# Shaping an antibody against YopX

How can a binder cover oily and charged side chains that lie close together? This site on the YopX protein mixes exposed aromatic rings and prolines with helices rich in charged and polar residues. Burying a ring releases water favorably, while burying a polar group costs energy unless it finds a partner.

Target sequence: MNDTSFRAWHIEREWMYEVTSINFKTETLTIEYDEMSERAPMKDVTLLPFTGLTDKAGRRIYVGDIVECVFEPWETAYTSRVHISNGSVMFGPFLAKRVFDNNQFVDVIGNAFEHPERLNKNKDDEVDACQKS

Starting antibody Fv, heavy and light chains: VH: EVQLVESGGGLVQPGGSLRLSCAASGFTISSYEMHWVRQAPGKGLEWVASIYASSGSTSYADSVKGRFTISADTSKNTAYLQMNSLRAEDTAVYYCARVDPLFSDGQPSFTIAYWGQGTLVTVSS VL: DIQMTQSPSSLSASVGDRVTITCRASQSIYNFLAWYQQKPGKAPKLLIYSASTLQSGVPSRFSGSRSGTDFTLTISSLQPEDFATYYCQQNLPTSYTFGQGTKVEIK

Predicted structure:
């Protein structure tokens, strides 16, 4: 059973909110930060869905998140932006399933909106939906 | 030192079976993606199958689906290729390979970096 | 499936010649392409990964480049030990496909 949840990046405010409801008919959503709640037009936000995946610490992985992946045998790490391509969850150019299959430690370290500096830029700019990335 | 040693090749009749082994040393296969790649005499390289030994997740070339099974035994540090319903066109040298995360500009490319010496499978009446 | 079309299938060259081999991918593979060298009776040897990065121990006369879905292996000055068959391989995360190979022969 898939759990569905969202975050919303308010474009003008440049602030990340939790989403508690979405009304597709009125094209509005309820955004929440701290104990404050309000309705906002969907056009004012970038909507960031939960991928259904969690990192090593049990944190939910959302579209737009930045994950650090550690390949244990080499004790090396790389960072990737989380996105969806053709219905599949991607960590940069890699299927998320492949990253987990390859016994890599995954850790959410931020997101591309609040922490763009934590992402190592890829020269080929592949599959990164918020490119830049 | 990383070493991959294939064994189990030989002569077999069409419709027969063989099991190839790839004994790994110098690393633990449970941490890597392992491949089989074959080369028919005088022909090019053809990818056959891959396994992520830790998860057991596998992939196969269309030419071998349903007939070949890749597996791994992490307690023996060995990958296997079970080949059933063999055909003449399966005649080839079979290489075992290890994929490494080779980095360029902070991004890995999962690339075959190590090959075994190969084992010959001949399918002939 | 991603197809790799490698050309030429063979070429003849002299020691000292500049040799260029190309591969075209049937769709974008970004820089996920490797080049291998194979001599008769031997396993392939990795030359280049990520389209243009030289593997350790590979002579600097080898180079790789990418333009869109077109990839090029160049040997700037062919040496006697470079007569071999060369393969490209795409390694985008979901599949692996080799080109048909290019045999480099002495003229």
């Amino acid at each position: 059973m898939n759990d569905t949840s969202f975050r919303a990046w308010h474009i003008e405010r440049e602030w990340m909110y939790e989403v508690t409801s979405i009304n597709f008919k009125t094209e509005t959503l309820t955004i929440e930060y701290d104990e404050m709640s309000e309705r906002a037009p969907m056009k004012d936000v970038t909507l960031l869905p939960f991928t259904g995946l969690t990192d090593k610490a049990g944190r939910r992985i959302y579209v737009g998140d930045i994950v650090e992946c550690v390949f244990e045998p080499w004790e090396t790490a790389y960072t990737s932006r989380v996105h969806i391509s053709n219905g599949s969850v991607m960590f940069g150019p890699f299927l998320a399933k492949r990253v987990f299959d390859n016994n890599q430690f995954v850790d959410v370290i931020g997101n591309a909106f609040e922490h763009p500096e934590r992402l190592n830029k890829n020269k080929d700019d592949e599959v990164d939906a918020c490119q830049k990335s | 030192e990383v070493q991959l040693v294939e064994s189990g090749g030989g002569l077999v009749q069409p419709g027969g079976s063989l099991r190839l082994s790839c004994a790994a040393s110098g690393f633990t296969i449970s941490s890597y993606e392992m491949h089989w790649v074959r080369q028919a005499p005088g022909k090019g390289l053809e990818w056959v199958a891959s396994i992520y030994a830790s998860s057991g997740s596998t992939s196969y070339a269309d030419s071998v689906k349903g007939r070949f099974t890749i597996s791994a035994d992490t307690s023996k540090n060995t990958a296997y290729l079970q080949m059933n319903s063999l055909r003449a066109e399966d005649t080839a040298v079979y290489y075992c390979a290890r994929v490494d995360p080779l980095f360029s500009d902070g991004q890995p490319s999962f690339t075959i970096a190590y090959w075994g010496q190969g084992t010959l499978v001949t399918v002939s009446s | 499936d991603i197809q790799m079309t490698q050309s030429p299938s063979s070429l003849s060259a002299s020691v000292g010649d500049r040799v260029t081999i190309t591969c075209r991918a049937s769709q974008s593979i970004y820089n996920f392409l490797a080049w291998y060298q194979q001599k008769p009776g031997k396993a392939p040897k990795l030359l280049i990964y990520s389209a243009s990065t030289l593997q350790s121990g590979v002579p600097s006369r080898f180079s790789g480049s990418r333009s869109g879905t077109d990839f090029t292996l160049t040997i700037s000055s062919l040496q006697p030990e470079d007569f071999a068959t060369y393969y490209c391989q795409q390694n985008l995360p979901t599949s692996y496909t080799f080109g048909q190979g290019t045999k480099v022969e002495i003229k």

All structures and outcomes here are computed, and no experiment backs them. Numbering is sequential along each chain, rather than by an antibody scheme.

## 1. Heavy D105E

Can I order heavy D105E without worrying about a predicted loss of binding?

Result: Yes, binding is expected to hold steady. In CDR-H3, heavy D105 only grazes target K123. Glutamate carries the same charge farther out, yet merely brushes target N120 and K123. The starting design remains the running best.

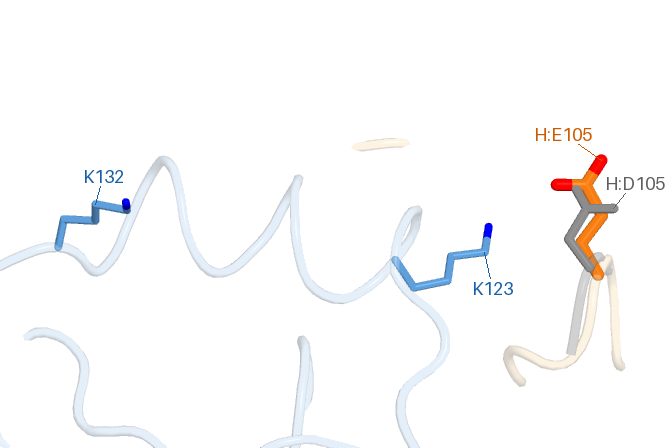
Heavy D105E near target K123 and K132, with the old side chain gray, the new one orange and target residues blue. Here and below, any dashes link polar atoms that lie close in one sampled model; the text follows the consensus of the predictions, so the two can differ.

## 2. Heavy Y52F

True or false: heavy Y52F would boost predicted affinity.

Result: True, predicted affinity goes up. In CDR-H2, the tyrosine hydrogen-bonds to target R98 and rests against D101 and N102 of the same helix. Phenylalanine gives up that bond and lies against all of these residues, while heavy S55 loses its packing with target D101. The hydroxyl may cost more to bury than its bond repays. This mutant becomes the running best.

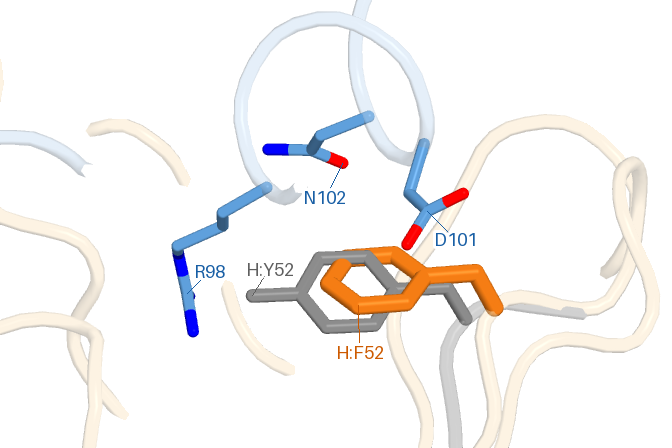
Heavy Y52F beside target R98, D101 and N102.

## 3. Heavy F52L

Does heavy F52L undermine the running best's predicted binding?

Result: Yes, the modelled loss is large. Phenylalanine covers target R98, D101 and N102, whereas the leucine mutant cannot be placed reliably on the target. Leucine is oily too, so the ring's broad, flat face probably matters. Heavy F52 stays.

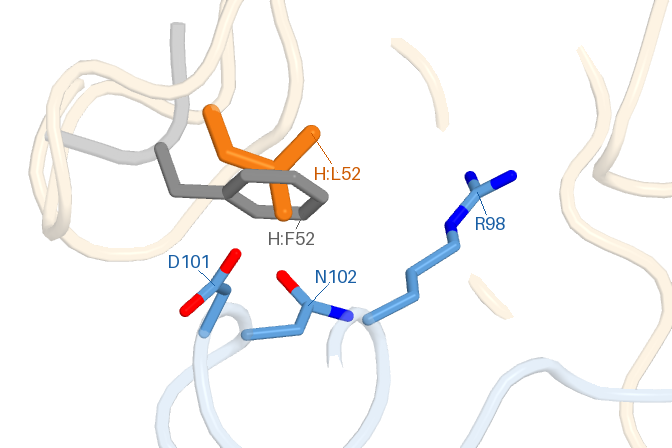
Heavy F52L with target R98, D101 and N102.

## 4. Heavy P101L

If we swap in heavy P101L, is the binder predicted to hold on any differently?

Result: Yes, it is predicted to lose much of its hold. This CDR-H3 proline nestles against the rings of target F71 and W74, and with leucine no trustworthy binding arrangement emerges. Proline may both fit those rings and brace the loop, and it is retained.

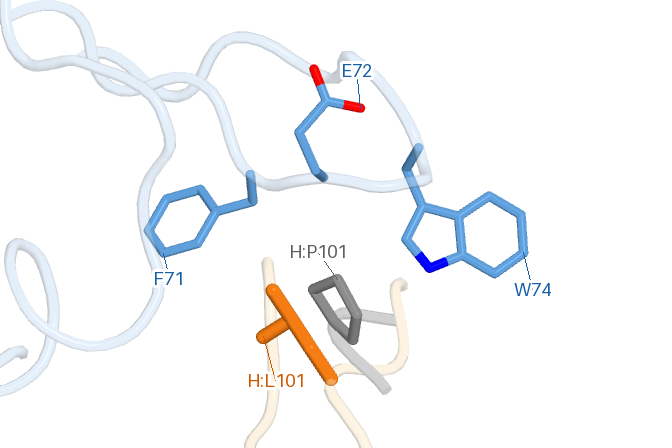
Heavy P101L near target F71, E72 and W74.

## 5. Heavy L102R

Does the heavy L102R mutant still hold on as well as before in the model?

Result: Yes, just about as well in the model. This CDR-H3 leucine has no consistent target contact, and arginine only skims target W74. Heavy Y32 gains packing with target F71 and a hydrogen bond to W74, and heavy S55 regains target D101, but heavy F103 and F110 lose target F71. These shifts may cancel, and the replacement is not kept.

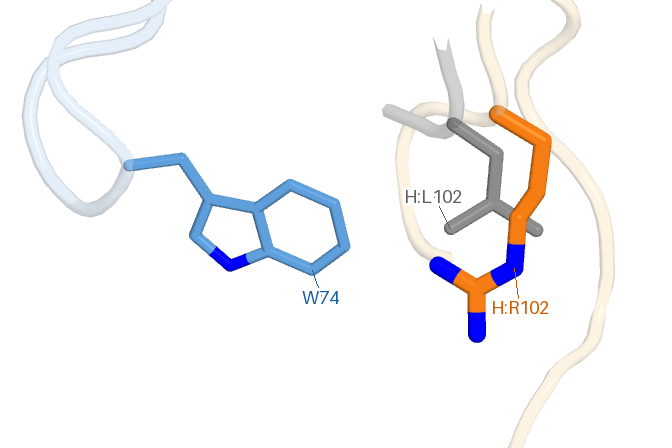
Heavy L102R beside target W74.

## 6. Heavy F103V

Can I order heavy F103V and expect to keep the predicted binding?

Result: No, predicted binding drops. The CDR-H3 phenylalanine spans target F71, T76 and Y78 on the strands. Valine reaches only T76, apparently too short to meet the aromatic partners. Heavy F103 stays.

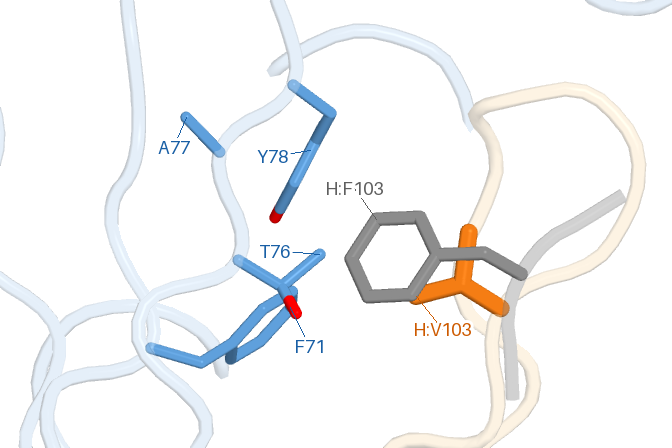
Heavy F103V with target F71, T76, A77 and Y78.

## 7. Heavy R98L

True or false: heavy R98L would raise computed affinity.

Result: False; computed affinity goes down. At the base of CDR-H3, neither arginine nor leucine touches the target consistently, so the contacts do not explain the loss. Heavy R98 may support the loop's shape, and it is retained.

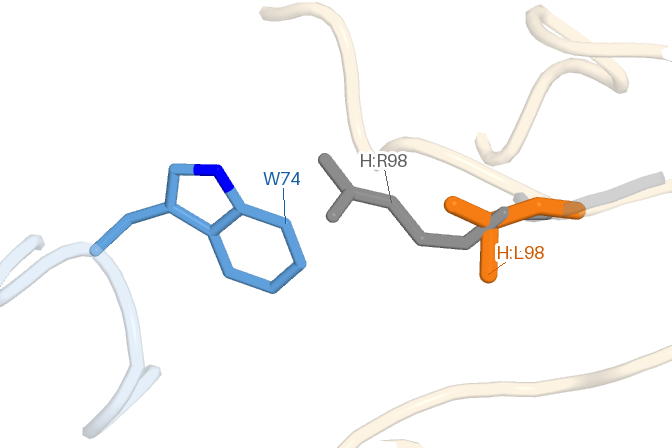
Heavy R98L shown with target W74.

## 8. Heavy P108E

Does heavy P108E undercut the running best's modelled grip?

Result: Yes, it is predicted to undercut it severely. This CDR-H3 proline sits against target Y78 and F94, and the glutamate mutant's placement is uncertain. The replacement frees the backbone and brings a charge to an aromatic patch, either of which could hurt. It is dropped.

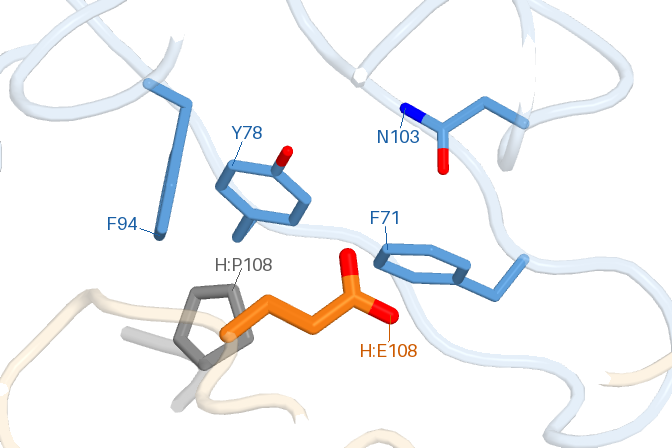
Heavy P108E laid onto the earlier design's pose, near target F71, Y78, F94 and N103.

## 9. Light P93Y

If we swap in light P93Y, does the predicted hold change?

Result: Not really; it is computed to be about the same. The CDR-L3 proline touches target F94 and R98, and its backbone hydrogen-bonds to R98. Tyrosine leans on target L95 instead. Meanwhile, the light N91 backbone bonds to target R98, heavy E33 bonds to target N102, and heavy D105 meets target K123, perhaps making up the difference. The running best is unchanged.

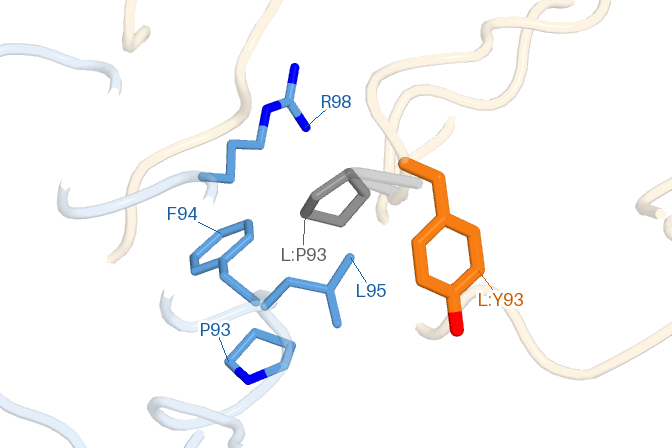
Light P93Y among target P93, F94, L95 and R98.

## 10. Heavy F52K

Is the heavy F52K mutant expected to hold on as well as before?

Result: No, it is expected to hold on far less well. The ring lies against target R98, D101 and N102, but lysine yields no dependable model of the complex. Although it could pair with target D101, it brings positive charge near target K97 and R98. Since leucine also fares badly, losing the ring is the likelier shared cause. Heavy F52 stays.

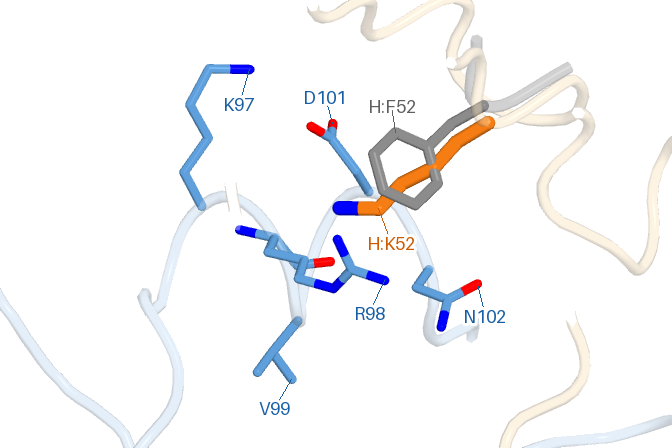
Heavy F52K laid onto the earlier design's pose, near target K97, R98, V99, D101 and N102.

## 11. Heavy P108V

Can I order heavy P108V without risking the predicted binding?

Result: No, binding is predicted to fall sharply. Valine is small and nonpolar, a plausible stand-in against target Y78 and F94, yet this mutant has no convincing placement either. Charge alone therefore seems unlikely to explain the glutamate result, and proline's backbone constraint may be the key. Heavy P108 stays.

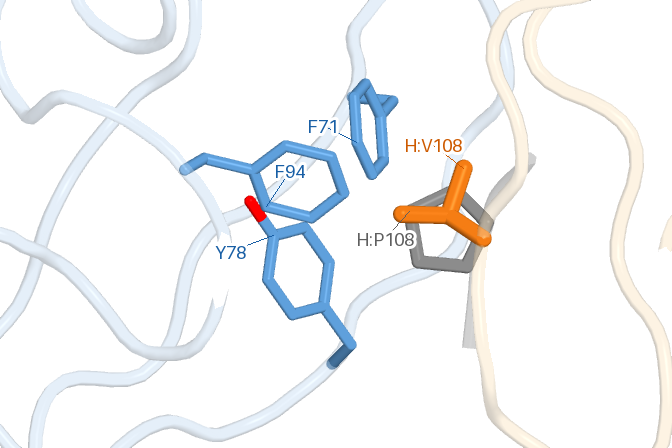
Heavy P108V near target F71, Y78 and F94.

## 12. Heavy S31W

True or false: heavy S31W would increase modelled affinity.

Result: True, modelled affinity rises. In CDR-H1, serine touches only target P73, while tryptophan spreads across the loop residues E72, P73 and N103. Heavy S55 regains target D101, though heavy F103 and F110 lose target F71, and heavy F110 also loses target R98. The indole's wider coverage seems to outweigh those losses. This mutant becomes the running best.

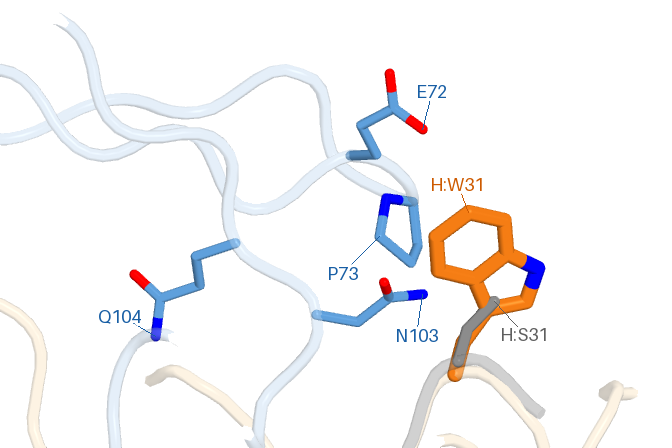
Heavy S31W with target E72, P73, N103 and Q104.

## 13. Heavy F52Y

Does heavy F52Y undermine the running best's computed hold?

Result: Yes, it weakens the predicted hold. Tyrosine restores the hydrogen bond to target R98 in place of packing and keeps target D101 and N102, while heavy S55 again loses its packing with target D101. The preference for phenylalanine thus persists alongside heavy W31, suggesting that a hydrogen bond is not automatically a gain. Heavy F52 stays.

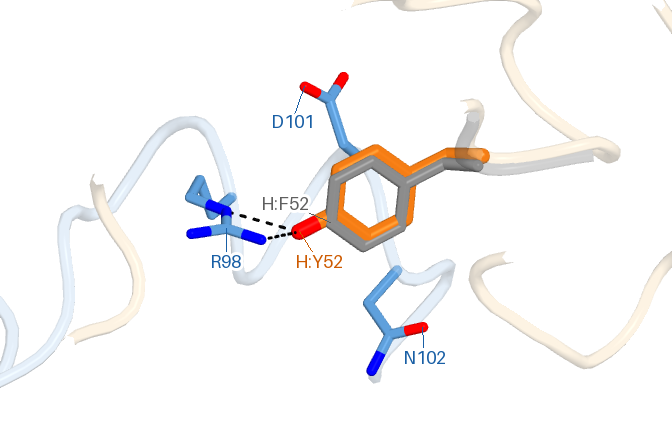
Heavy F52Y beside target R98, D101 and N102.

## 14. Light Y30R

If we swap in light Y30R, is the modelled grip any different?

Result: Not really; the prediction is much as before. The CDR-L1 tyrosine rests on target E126 in a helix near the C-terminus. Arginine keeps that contact, adds a salt bridge and a hydrogen bond to the E126 backbone, and reaches target P93. Water may compete for these polar groups, leaving little net gain. The replacement is not kept.

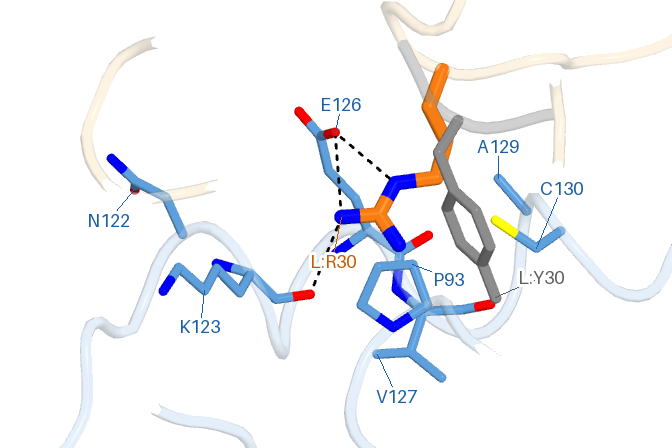
Light Y30R near target P93, K123, E126, V127 and C130.

## 15. Heavy F110W

Does the heavy F110W mutant still hold on as well, by prediction?

Result: Yes, and it is predicted to hold even better. In the running best, this CDR-H3 phenylalanine contacts only target F94. Tryptophan keeps F94 and extends to target F71, R98, N102 and Q104. The larger ring probably fills spare room between the aromatic patch and the helix. This mutant becomes the running best.

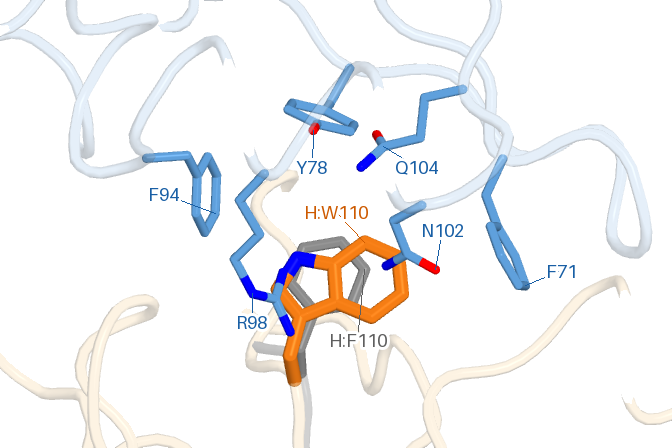
Heavy F110W among target F71, Y78, F94, R98, N102 and Q104.

## 16. Light Y30I

Can I order light Y30I without fearing weaker predicted binding?

Result: Yes, binding is predicted to improve. Tyrosine now touches target P93 and C130, whereas isoleucine settles along the helix at E126, V127 and C130. Light S28 also reaches target C130, and heavy D105 gains packing and a salt bridge with target K123. A compact, branched side chain may seat this helix better than the longer tyrosine or arginine. This mutant becomes the running best.

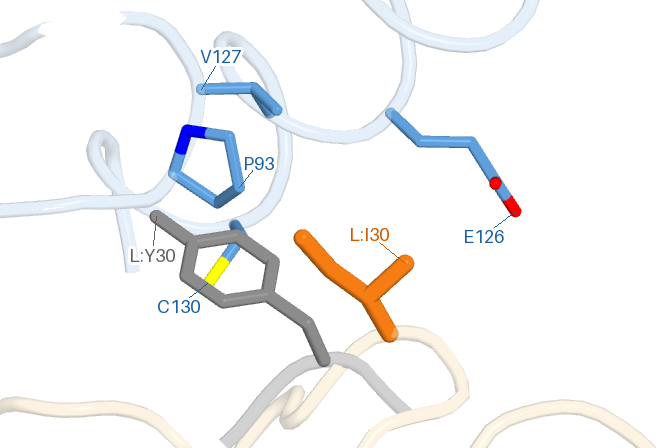
Light Y30I with target P93, E126, V127 and C130.

## 17. Light F32I

True or false: light F32I would strengthen predicted binding.

Result: False; predicted affinity declines. Both side chains at this CDR-L1 position touch target P93 and F94. However, heavy D105 loses its salt bridge and packing with target K123, and heavy P108 loses target F94. Light I30 gains target P93, and new hydrogen bonds link heavy Q107 to the target T79 backbone and the light N91 backbone to target R98, evidently without compensating. The ring may help position CDR-H3, and light F32 stays.

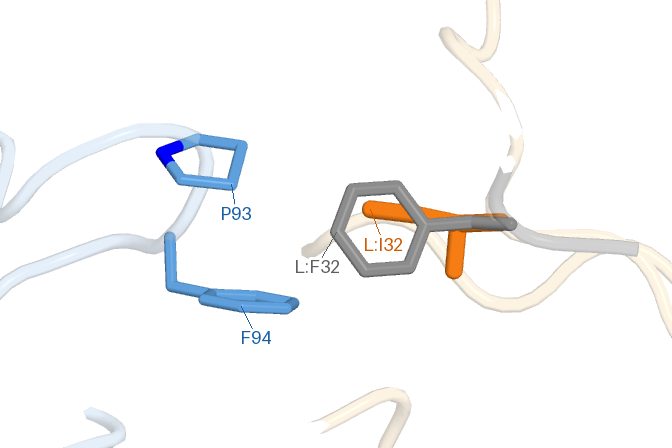
Light F32I beside target P93 and F94.

## The best design

The overall best carries heavy S31W+Y52F+F110W and light Y30I. It is predicted to bind far better than the starting design, with a confidently modelled interface.

Final sequences: VH: EVQLVESGGGLVQPGGSLRLSCAASGFTISWYEMHWVRQAPGKGLEWVASIFASSGSTSYADSVKGRFTISADTSKNTAYLQMNSLRAEDTAVYYCARVDPLFSDGQPSWTIAYWGQGTLVTVSS VL: DIQMTQSPSSLSASVGDRVTITCRASQSIINFLAWYQQKPGKAPKLLIYSASTLQSGVPSRFSGSRSGTDFTLTISSLQPEDFATYYCQQNLPTSYTFGQGTKVEIK

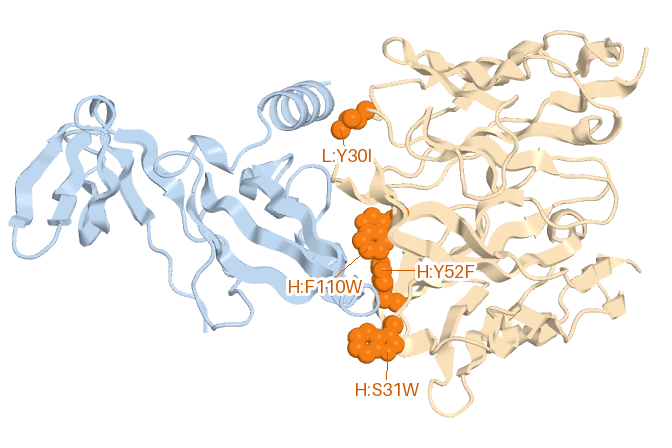
The final complex, with the target pale blue, the binder pale orange and side chains that differ from the start as orange spheres.

## What does this target want from a binder?

The predictions favor broad rings and a proline-braced CDR-H3 over target F71, W74, Y78 and F94: heavy P101, F103, P108 and W110, with light F32 alongside. They also favor tryptophan at heavy 31 against target E72, P73 and N103, phenylalanine at heavy 52 against target R98, D101 and N102, and isoleucine at light 30 against target E126, V127 and C130.

Polar contacts complete the modelled interface. Heavy E33 and light Y96 engage target R98, and heavy S55 and S57 bond to target D101, though none of these is varied here. Heavy D105 pairs with target K123.

The predictions argue against replacing either heavy-chain proline above, trading the rings at heavy 52, heavy 103 or light 32 for nonaromatic side chains, restoring the hydroxyl at heavy 52, or swapping heavy R98 for leucine. Arginine at heavy 102 or light 30 brings no clear predicted gain, so the models favor close shape fit over added charge.